Changes to a nanobody against SecB

The target was the preprotein translocase subunit SecB from Nitrospirota: MDIIEKIKDIDCYLKSITASRPAIIPENSIKEVEIKRDVSHEFALPGDKSDHFSIEVTDRITFTPDEGPFQIEVIIGASIVLIEALSPGDITNLISTKKNILSLINQCLPHSSAIIAHITDKMGFSPMIFSSRIALREYEINNESRLSNR

The starting nanobody, numbered sequentially rather than by an antibody scheme, was the first template: QVQLVESGGGLVQAGGSLRLSCAASGNIYGIDSMGWYRQTPGSQRELVATIEEGSNGQAGNTNYVDSVKGRFTISGDNAKNTVYLQMSSLKPEDTAVYYCNLKLESDDYDTYKMYWGQGTQVTVSS

Predicted structure:
Amino acid sequence: MDIIEKIKDIDCYLKSITASRPAIIPENSIKEVEIKRDVSHEFALPGDKSDHFSIEVTDRITFTPDEGPFQIEVIIGASIVLIEALSPGDITNLISTKKNILSLINQCLPHSSAIIAHITDKMGFSPMIFSSRIALREYEINNESRLSNR
Amino acid sequence: QVQLVESGGGLVQAGGSLRLSCAASGNIYGIDSMGWYRQTPGSQRELVATIEEGSNGQAGNTNYVDSVKGRFTISGDNAKNTVYLQMSSLKPEDTAVYYCNLKLESDDYDTYKMYWGQGTQVTVSS
């Protein structure tokens, strides 16, 4: 079941921004740094039958190796109102698929992407523009890559 | 492999001028920006100036940290894959190692590659 068909309304809000510059780079250190987006999430589910629940999406820039010229993390919260009240177990089942999780994450990413572009412009010398949406295929490939260590 | 080589540093009296150059070589495409950072021992690396890739026949945006505005000018030469920092009215507090920085957009999803040069010393005597 597609979770979007169960949603009456979504209210996104900025929960937090953490940003700092510059980073310390030791002499004779790394000359090439990869910059990548790291997106994670956390749900807050009701204890009883309810027509709403919430998600927090953390959108951060990561560096490989670990150190980079700046740090930024944006947390977008979303209050999700369902068409009908559901039990906690039914809500858990609804958000148990990668497709449905990603649908909710993608409601938050336009907000965090805009904030990241603006703040990186103010911290750095060119804005970093990340996608306002993650496709399901890209999400599955990234998860397979992280799990392949086993 | 991408390499950045800085040059043009040295010792100069306060009020003097220097021109830094950074030549980029290797497989370079997808330039997002180039820029200069500086660092003194025991301090964090500080942003100095950036120049973004231009579009539609227009030069890219330039940005400067407040402490160098009106004294430093960043410019690029696309034919030589080179960026310059013209430094004028130099002050002792400008003394630092200056690092060239290159940011490339990657074909990988939501990924950039960032490169640093080896650094060139600028020393401004009072």
């Amino acid at each position: 079941m597609d979770i979007i068909e169960k949603i009456k309304d979504i209210d996104c809000y900025l929960k937090s921004i953490t940003a700092s510059r510059p980073a310390i780079i030791p002499e004779n250190s790394i000359k090439e740094v990869e910059i990548k987006r790291d997106v994670s999430h956390e749900f807050a589910l009701p204890g009883d039958k309810s027509d709403h629940f919430s998600i927090e999406v953390t959108d951060r820039i990561t560096f490989t190796p670990d150190e980079g010229p700046f740090q930024i993390e944006v947390i977008i919260g979303a209050s999700i109102v369902l068409i009908e009240a559901l039990s906690p177990g039914d809500i858990t089942n609804l958000i148990s698929t990668k497709k449905n999780i990603l649908s909710l994450i993608n409601q938050c990413l336009p907000h965090s992407s805009a904030i990241i572009a603006h703040i990186t412009d103010k911290m750095g010398f060119s804005p970093m523009i990340f996608s306002s949406r993650i496709a399901l295929r890209e999400y599955e490939i990234n998860n397979e890559s992280r799990l392949s260590n086993r | 492999q991408v390499q950045l080589v800085e040059s043009g540093g040295g010792l100069v009296q306060a009020g003097g001028s220097l021109r830094l150059s950074c030549a980029a070589s290797g497989n370079i495409y997808g330039i997002d920006s180039m820029g200069w950072y500086r660092q003194t021992p025991g301090s964090q690396r500080e942003l100095v100036a950036t120049i973004e890739e231009g579009s539609n026949g227009q030069a890219g945006n330039t940005n400067y940290v407040d402490s160098v505005k009106g004294r430093f000018t960043i410019s690029g030469d696309n034919a030589k894959n080179t960026v310059y920092l013209q430094m004028s009215s130099l002050k002792p507090e400008d003394t630092a190692v200056y690092y060239c920085n290159l940011k490339l957009e990657s074909d990988d999803y939501d990924t950039y590659k960032m490169y640093w040069g080896q650094g060139t010393q600028v020393t401004v005597s009072s």

Every structure and binding outcome here was predicted by computation, and none was measured.

Design 1. Y112H changed a CDR3 tyrosine that packed against the target's Ile35, Met128 and Phe130 and hydrogen-bonded to the backbones of Ile35 and Ile129. The predicted loss was large. No reliable binding pose emerged, so there were no new contacts to inspect. Histidine is smaller and more polar than tyrosine, and probably made a poor partner for this hydrophobic patch.

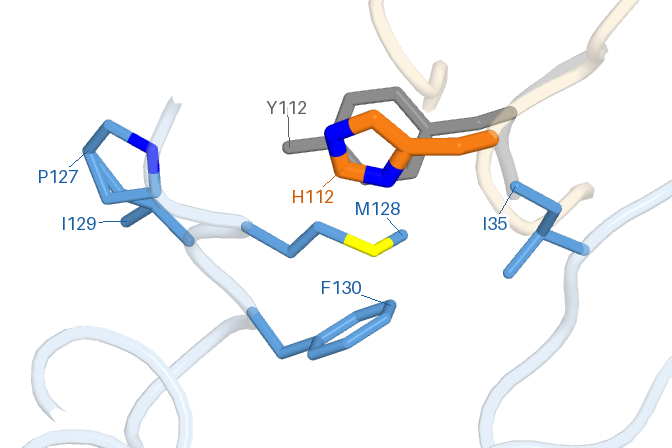
Y112H overlaid on the template's pose near the target's Ile35, Met128 and Phe130, with the old side chain gray, the new one orange and target residues blue. In every panel, a dashed line is a polar contact in that particular model; the text counts only contacts that most of the models share.

Design 2. M114N altered another CDR3 residue, which paired its backbone with the target's Val33 and laid its side chain against Ile35. This was predicted to be strongly deleterious. The nanobody could no longer be placed with confidence, plausibly because a short polar amide could not replace methionine's long nonpolar chain.

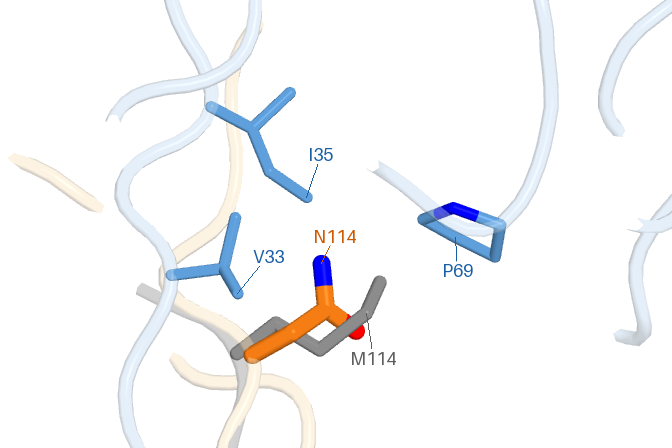
M114N overlaid on the template's pose, with the target's Val33, Ile35 and Pro69.

Design 3. Y109V replaced a CDR3 tyrosine that lay against the target's Ser131 and Glu138 and hydrogen-bonded to the backbone of Arg133. The modelled interaction got stronger, and this design became the template. Val109 kept only the Glu138 contact. Elsewhere, the nanobody's Met114 gained packing on Val33, while its Lys103 lost one hydrogen bond to Ser126. The smaller residue may have let the loop settle differently, but the contacts did not clearly explain the gain.

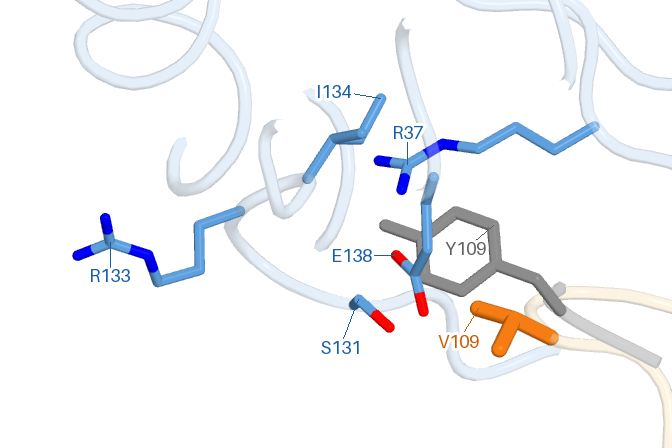
Y109V beside the target's Ser131, Arg133 and Glu138.

Design 4. K103H changed that CDR3 lysine, which still hydrogen-bonded to the backbone of the target's Ser126. The result was a large predicted loss, with no dependable pose. The site lay near the target's Phe125 and Met128, where a rigid polar ring may have fitted less well than lysine's flexible, largely aliphatic chain.

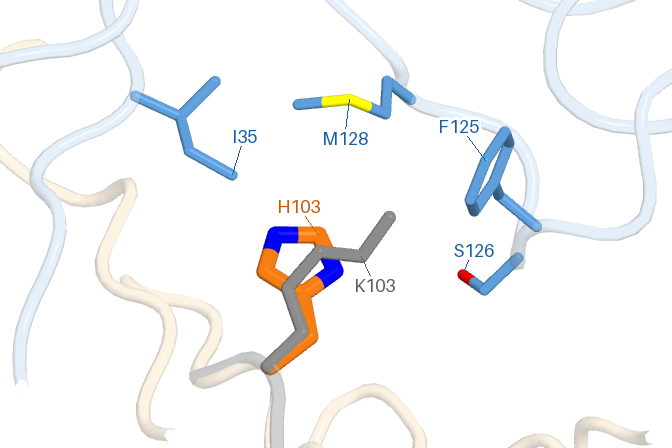
K103H overlaid on the template's pose near the target's Phe125, Ser126 and Met128.

Design 5. M114L exchanged one hydrophobic residue for another. In the current template, Met114 touched the target's Val33, Ile35, Phe63 and Pro69. The modelled interaction became much weaker. Leu114 retained the backbone pairing with Val33 but packed only against Ile35. Taken with the asparagine result, this suggested that the site needed methionine's reach and unbranched shape as well as its hydrophobicity.

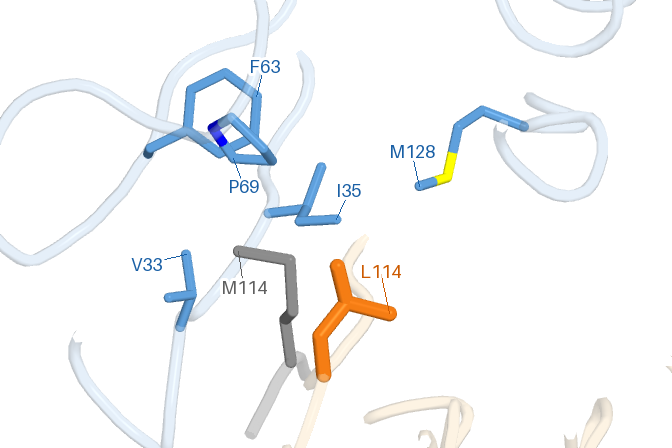
M114L among the target's Val33, Ile35, Phe63 and Pro69.

Design 6. Y112N+Y115F changed two CDR3 tyrosines, the first resting on the target's Ile35, Met128 and Phe130, the second on Glu32. Together they were predicted to be highly deleterious, and no convincing complex formed. Losing the ring at 112 was the likelier cause, given design 1, but Y115F was never tested alone and its share remained unknown.

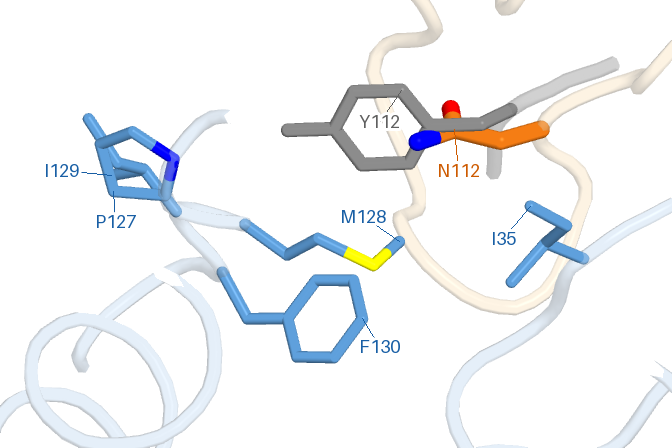
Y112N overlaid on the template's pose near the target's Ile35, Met128 and Phe130.

Design 7. T111P placed proline in CDR3, where threonine had packed against the target's Glu34. A large predicted loss followed, again without a trustworthy pose. The flanking nanobody residues, Asp110 and Tyr112, paired their backbones with Arg37 and Ile35 on a target strand. Proline lacks an amide hydrogen and restricts the backbone, so it may have distorted this extended stretch.

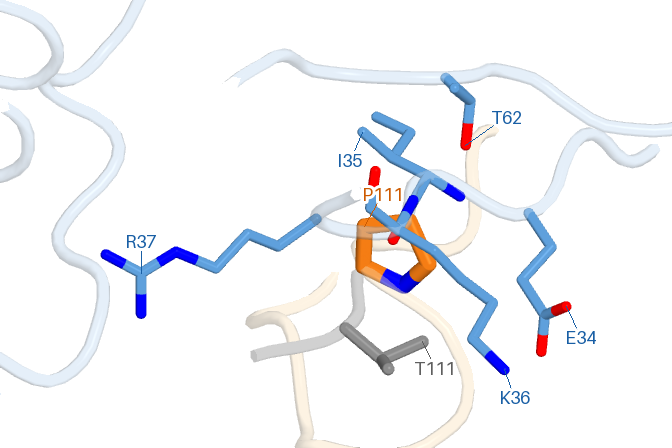
T111P overlaid on the template's pose along the target's Glu34, Ile35, Lys36 and Arg37.

Design 8. D108K+M114N reversed the charge of a CDR3 aspartate near the target's like-charged Glu34, and replaced the methionine that touched Val33, Ile35, Phe63 and Pro69. The pair was predicted to be severely deleterious and gave no reliable pose. M114N had done as much alone on the earlier template, so this said little about whether relieving the repulsion at 108 could help.

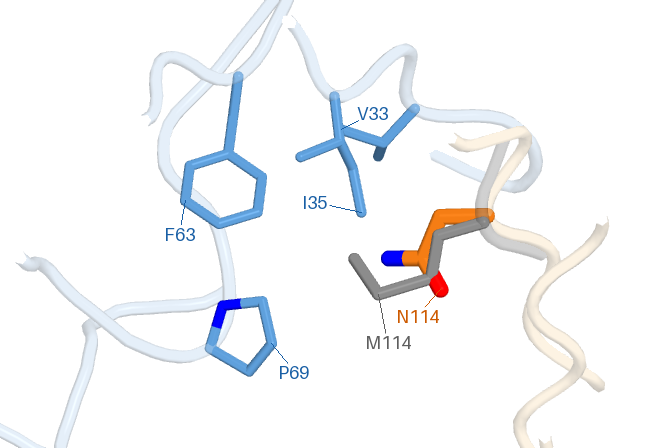
M114N overlaid on the template's pose, with the target's Val33, Ile35, Phe63 and Pro69.

Design 9. D32N+K103L removed two charges, from Asp32 in CDR1 and Lys103 in CDR3, both of which hydrogen-bonded to the target's Ser126. The predicted gain was large, and both changes entered the template. Asn32 packed against Ser126 and hydrogen-bonded to it, both from its own backbone and to the serine's backbone. Leu103 packed against Phe125 and Met128. The nanobody's Ser33 and Glu52 also gained contact with Phe125, and Thr50 with Gly124, while Tyr37 and Leu47 left those two target residues and Asp110 lost its backbone bond to Arg37. Neutral side chains probably suited this largely nonpolar loop better, though the credit could not be divided between the changes.

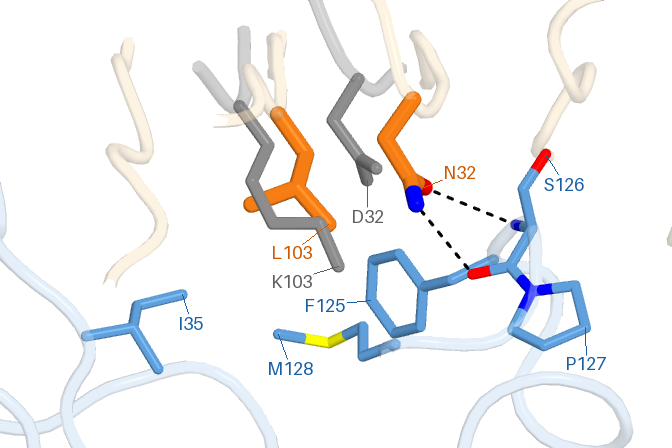
D32N+K103L around the target's Phe125, Ser126 and Met128.

Design 10. E52K reversed the charge of a CDR2 glutamate that lay against the target's Gly124, Phe125 and Ser126, close to Asp121. This was predicted to be beneficial and was carried into the template. Lys52 preserved the packing and formed a salt bridge with Asp121. Turning a repulsion into an attraction was the likely source of the gain.

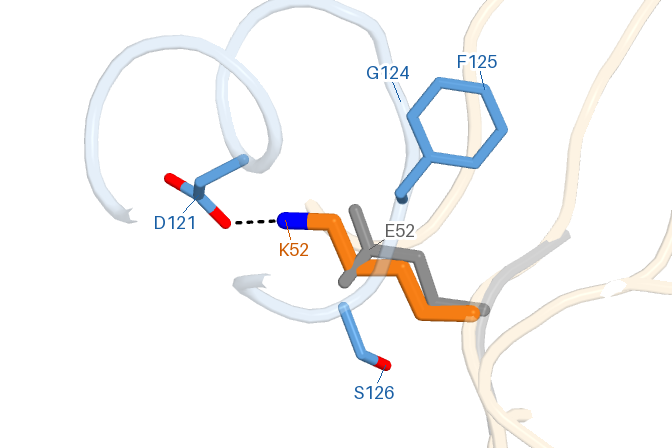
E52K beside the target's Asp121, Gly124, Phe125 and Ser126.

Design 11. Y112F removed the hydroxyl from the tyrosine that sat on the target's Ile35, Met128 and Phe130 and bonded to the Ile129 backbone. The change was predicted to be neutral, and the template kept tyrosine. Phe112 lost the Ile129 hydrogen bond but preserved the packing and the backbone pairing with Ile35. Alongside the histidine and asparagine designs, this implied that the large hydrophobic ring mattered and the hydroxyl added little.

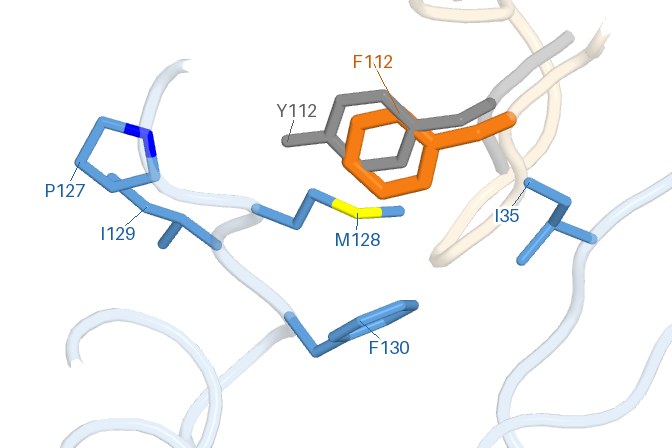
Y112F with the target's Ile35, Met128, Ile129 and Phe130.

Design 12. E53Y changed a CDR2 glutamate that only grazed the target's Ser126. The modelled interaction stayed about the same, and the change was not kept. Tyr53 hydrogen-bonded to Ser126 through its backbone, and the nanobody's Val109 regained contact with Glu138, which had lapsed in the template. The new ring found nothing to pack against, which may explain why it mattered so little.

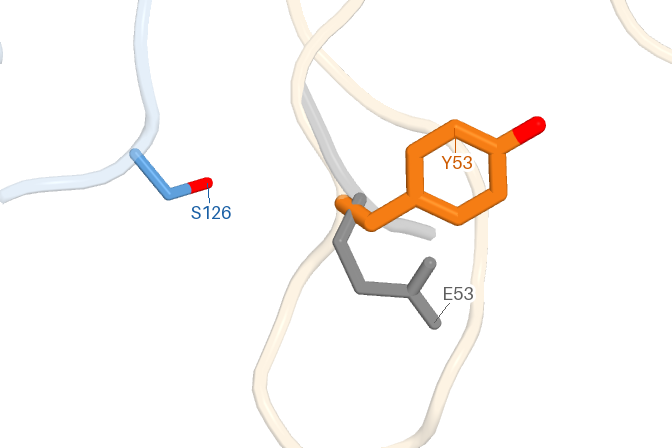
E53Y next to the target's Ser126.

Design 13. N32Q+L103I made two conservative changes, to the asparagine that gripped the target's Ser126 and the leucine that rested on Phe125 and Met128. The modelled interaction got weaker. Gln32 kept its packing and the bond from its own backbone, but lost the one to the Ser126 backbone. Ile103 retained leucine's partners and added Ile35, and the nanobody's Met114 picked up Val33. The extra packing evidently did not compensate, but either the longer amide or the beta-branched isoleucine could have been responsible.

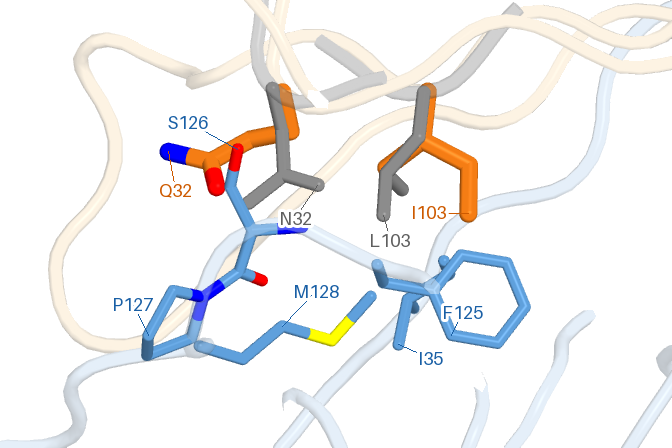
N32Q+L103I near the target's Ile35, Phe125, Ser126 and Met128.

Design 14. S33E substituted glutamate for a CDR1 serine packed against the target's Phe125. A large loss was predicted. Glu33 made only glancing contact with that ring. The nanobody's Thr50 lost its hydrogen bond to the Gly124 backbone and its Tyr37 came away from Pro69, although Val109 and Thr111 gained contacts with the target's Glu138 and Lys36, respectively. A larger, charged side chain probably could not be accommodated beside Phe125 and disturbed the surrounding fit.

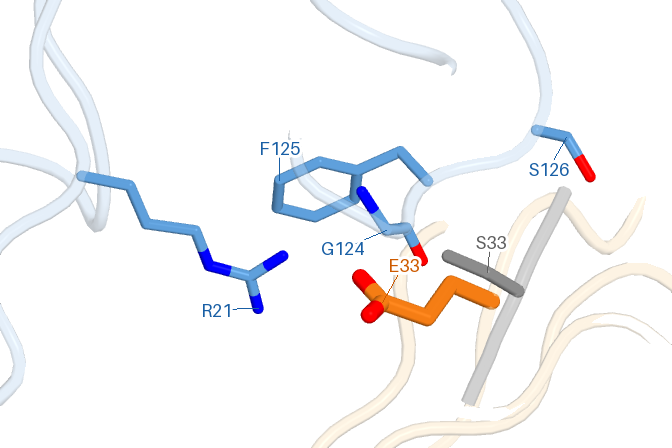
S33E near the target's Gly124, Phe125 and Ser126.

Design 15. D110T replaced a CDR3 aspartate that formed a salt bridge and a backbone pairing with the target's Arg37, hydrogen-bonded to the side chain and backbone of Ser131, and packed against both residues and Phe130. The modelled interaction weakened sharply. Thr110 held no persistent contact with the target, and the nanobody's Asp108 was no longer close to Glu34. The carboxylate had probably anchored this part of the loop, a job that a neutral hydroxyl could not take over.

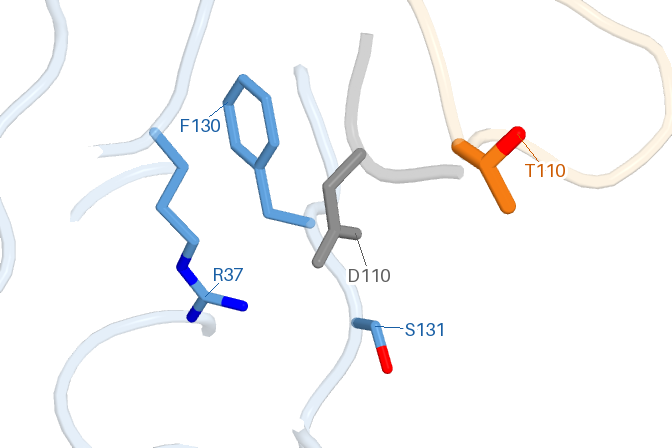
D110T with the target's Arg37, Phe130 and Ser131.

The best overall was design 10, carrying D32N+E52K+K103L+Y109V. It had a confidently modelled interface and a large predicted gain over the starting nanobody: QVQLVESGGGLVQAGGSLRLSCAASGNIYGINSMGWYRQTPGSQRELVATIKEGSNGQAGNTNYVDSVKGRFTISGDNAKNTVYLQMSSLKPEDTAVYYCNLLLESDDVDTYKMYWGQGTQVTVSS

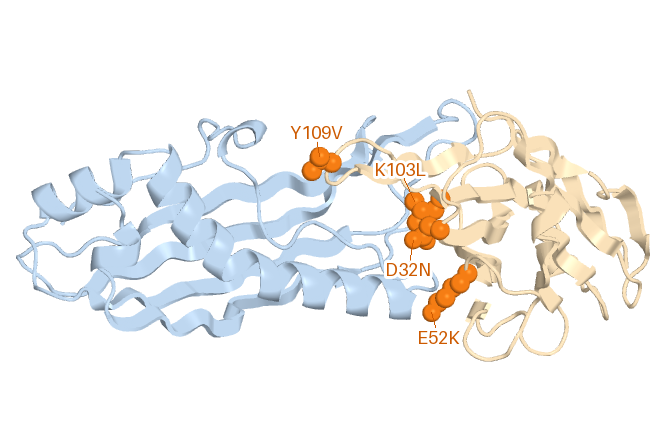
The final complex, with the target pale blue, the nanobody pale orange and the side chains that differ from the start as orange spheres.

The predictions favored a binder whose CDR3 paired backbone to backbone with the target strand from Val33 to Arg37. Along that stretch, they favored aspartate at nanobody position 110 for Arg37 and Ser131, tyrosine or phenylalanine at 112 for Ile35, Met128 and Phe130, and methionine at 114 for Ile35 and Pro69. Smaller polar residues at 112 or 114, leucine at 114, proline at 111 and threonine at 110 were all disfavored. At 109, valine was preferred to tyrosine.

Around the target's loop from Gly124 to Met128, the predictions favored neutral, closely fitting side chains: asparagine at 32 together with leucine at 103, and a small serine at 33. The exception was a positive charge at 52 to meet the target's Asp121. Position 53 accepted either glutamate or tyrosine. The substitutions to avoid here, on the modelled evidence, were glutamate at 33, histidine at 103, and glutamine at 32 combined with isoleucine at 103.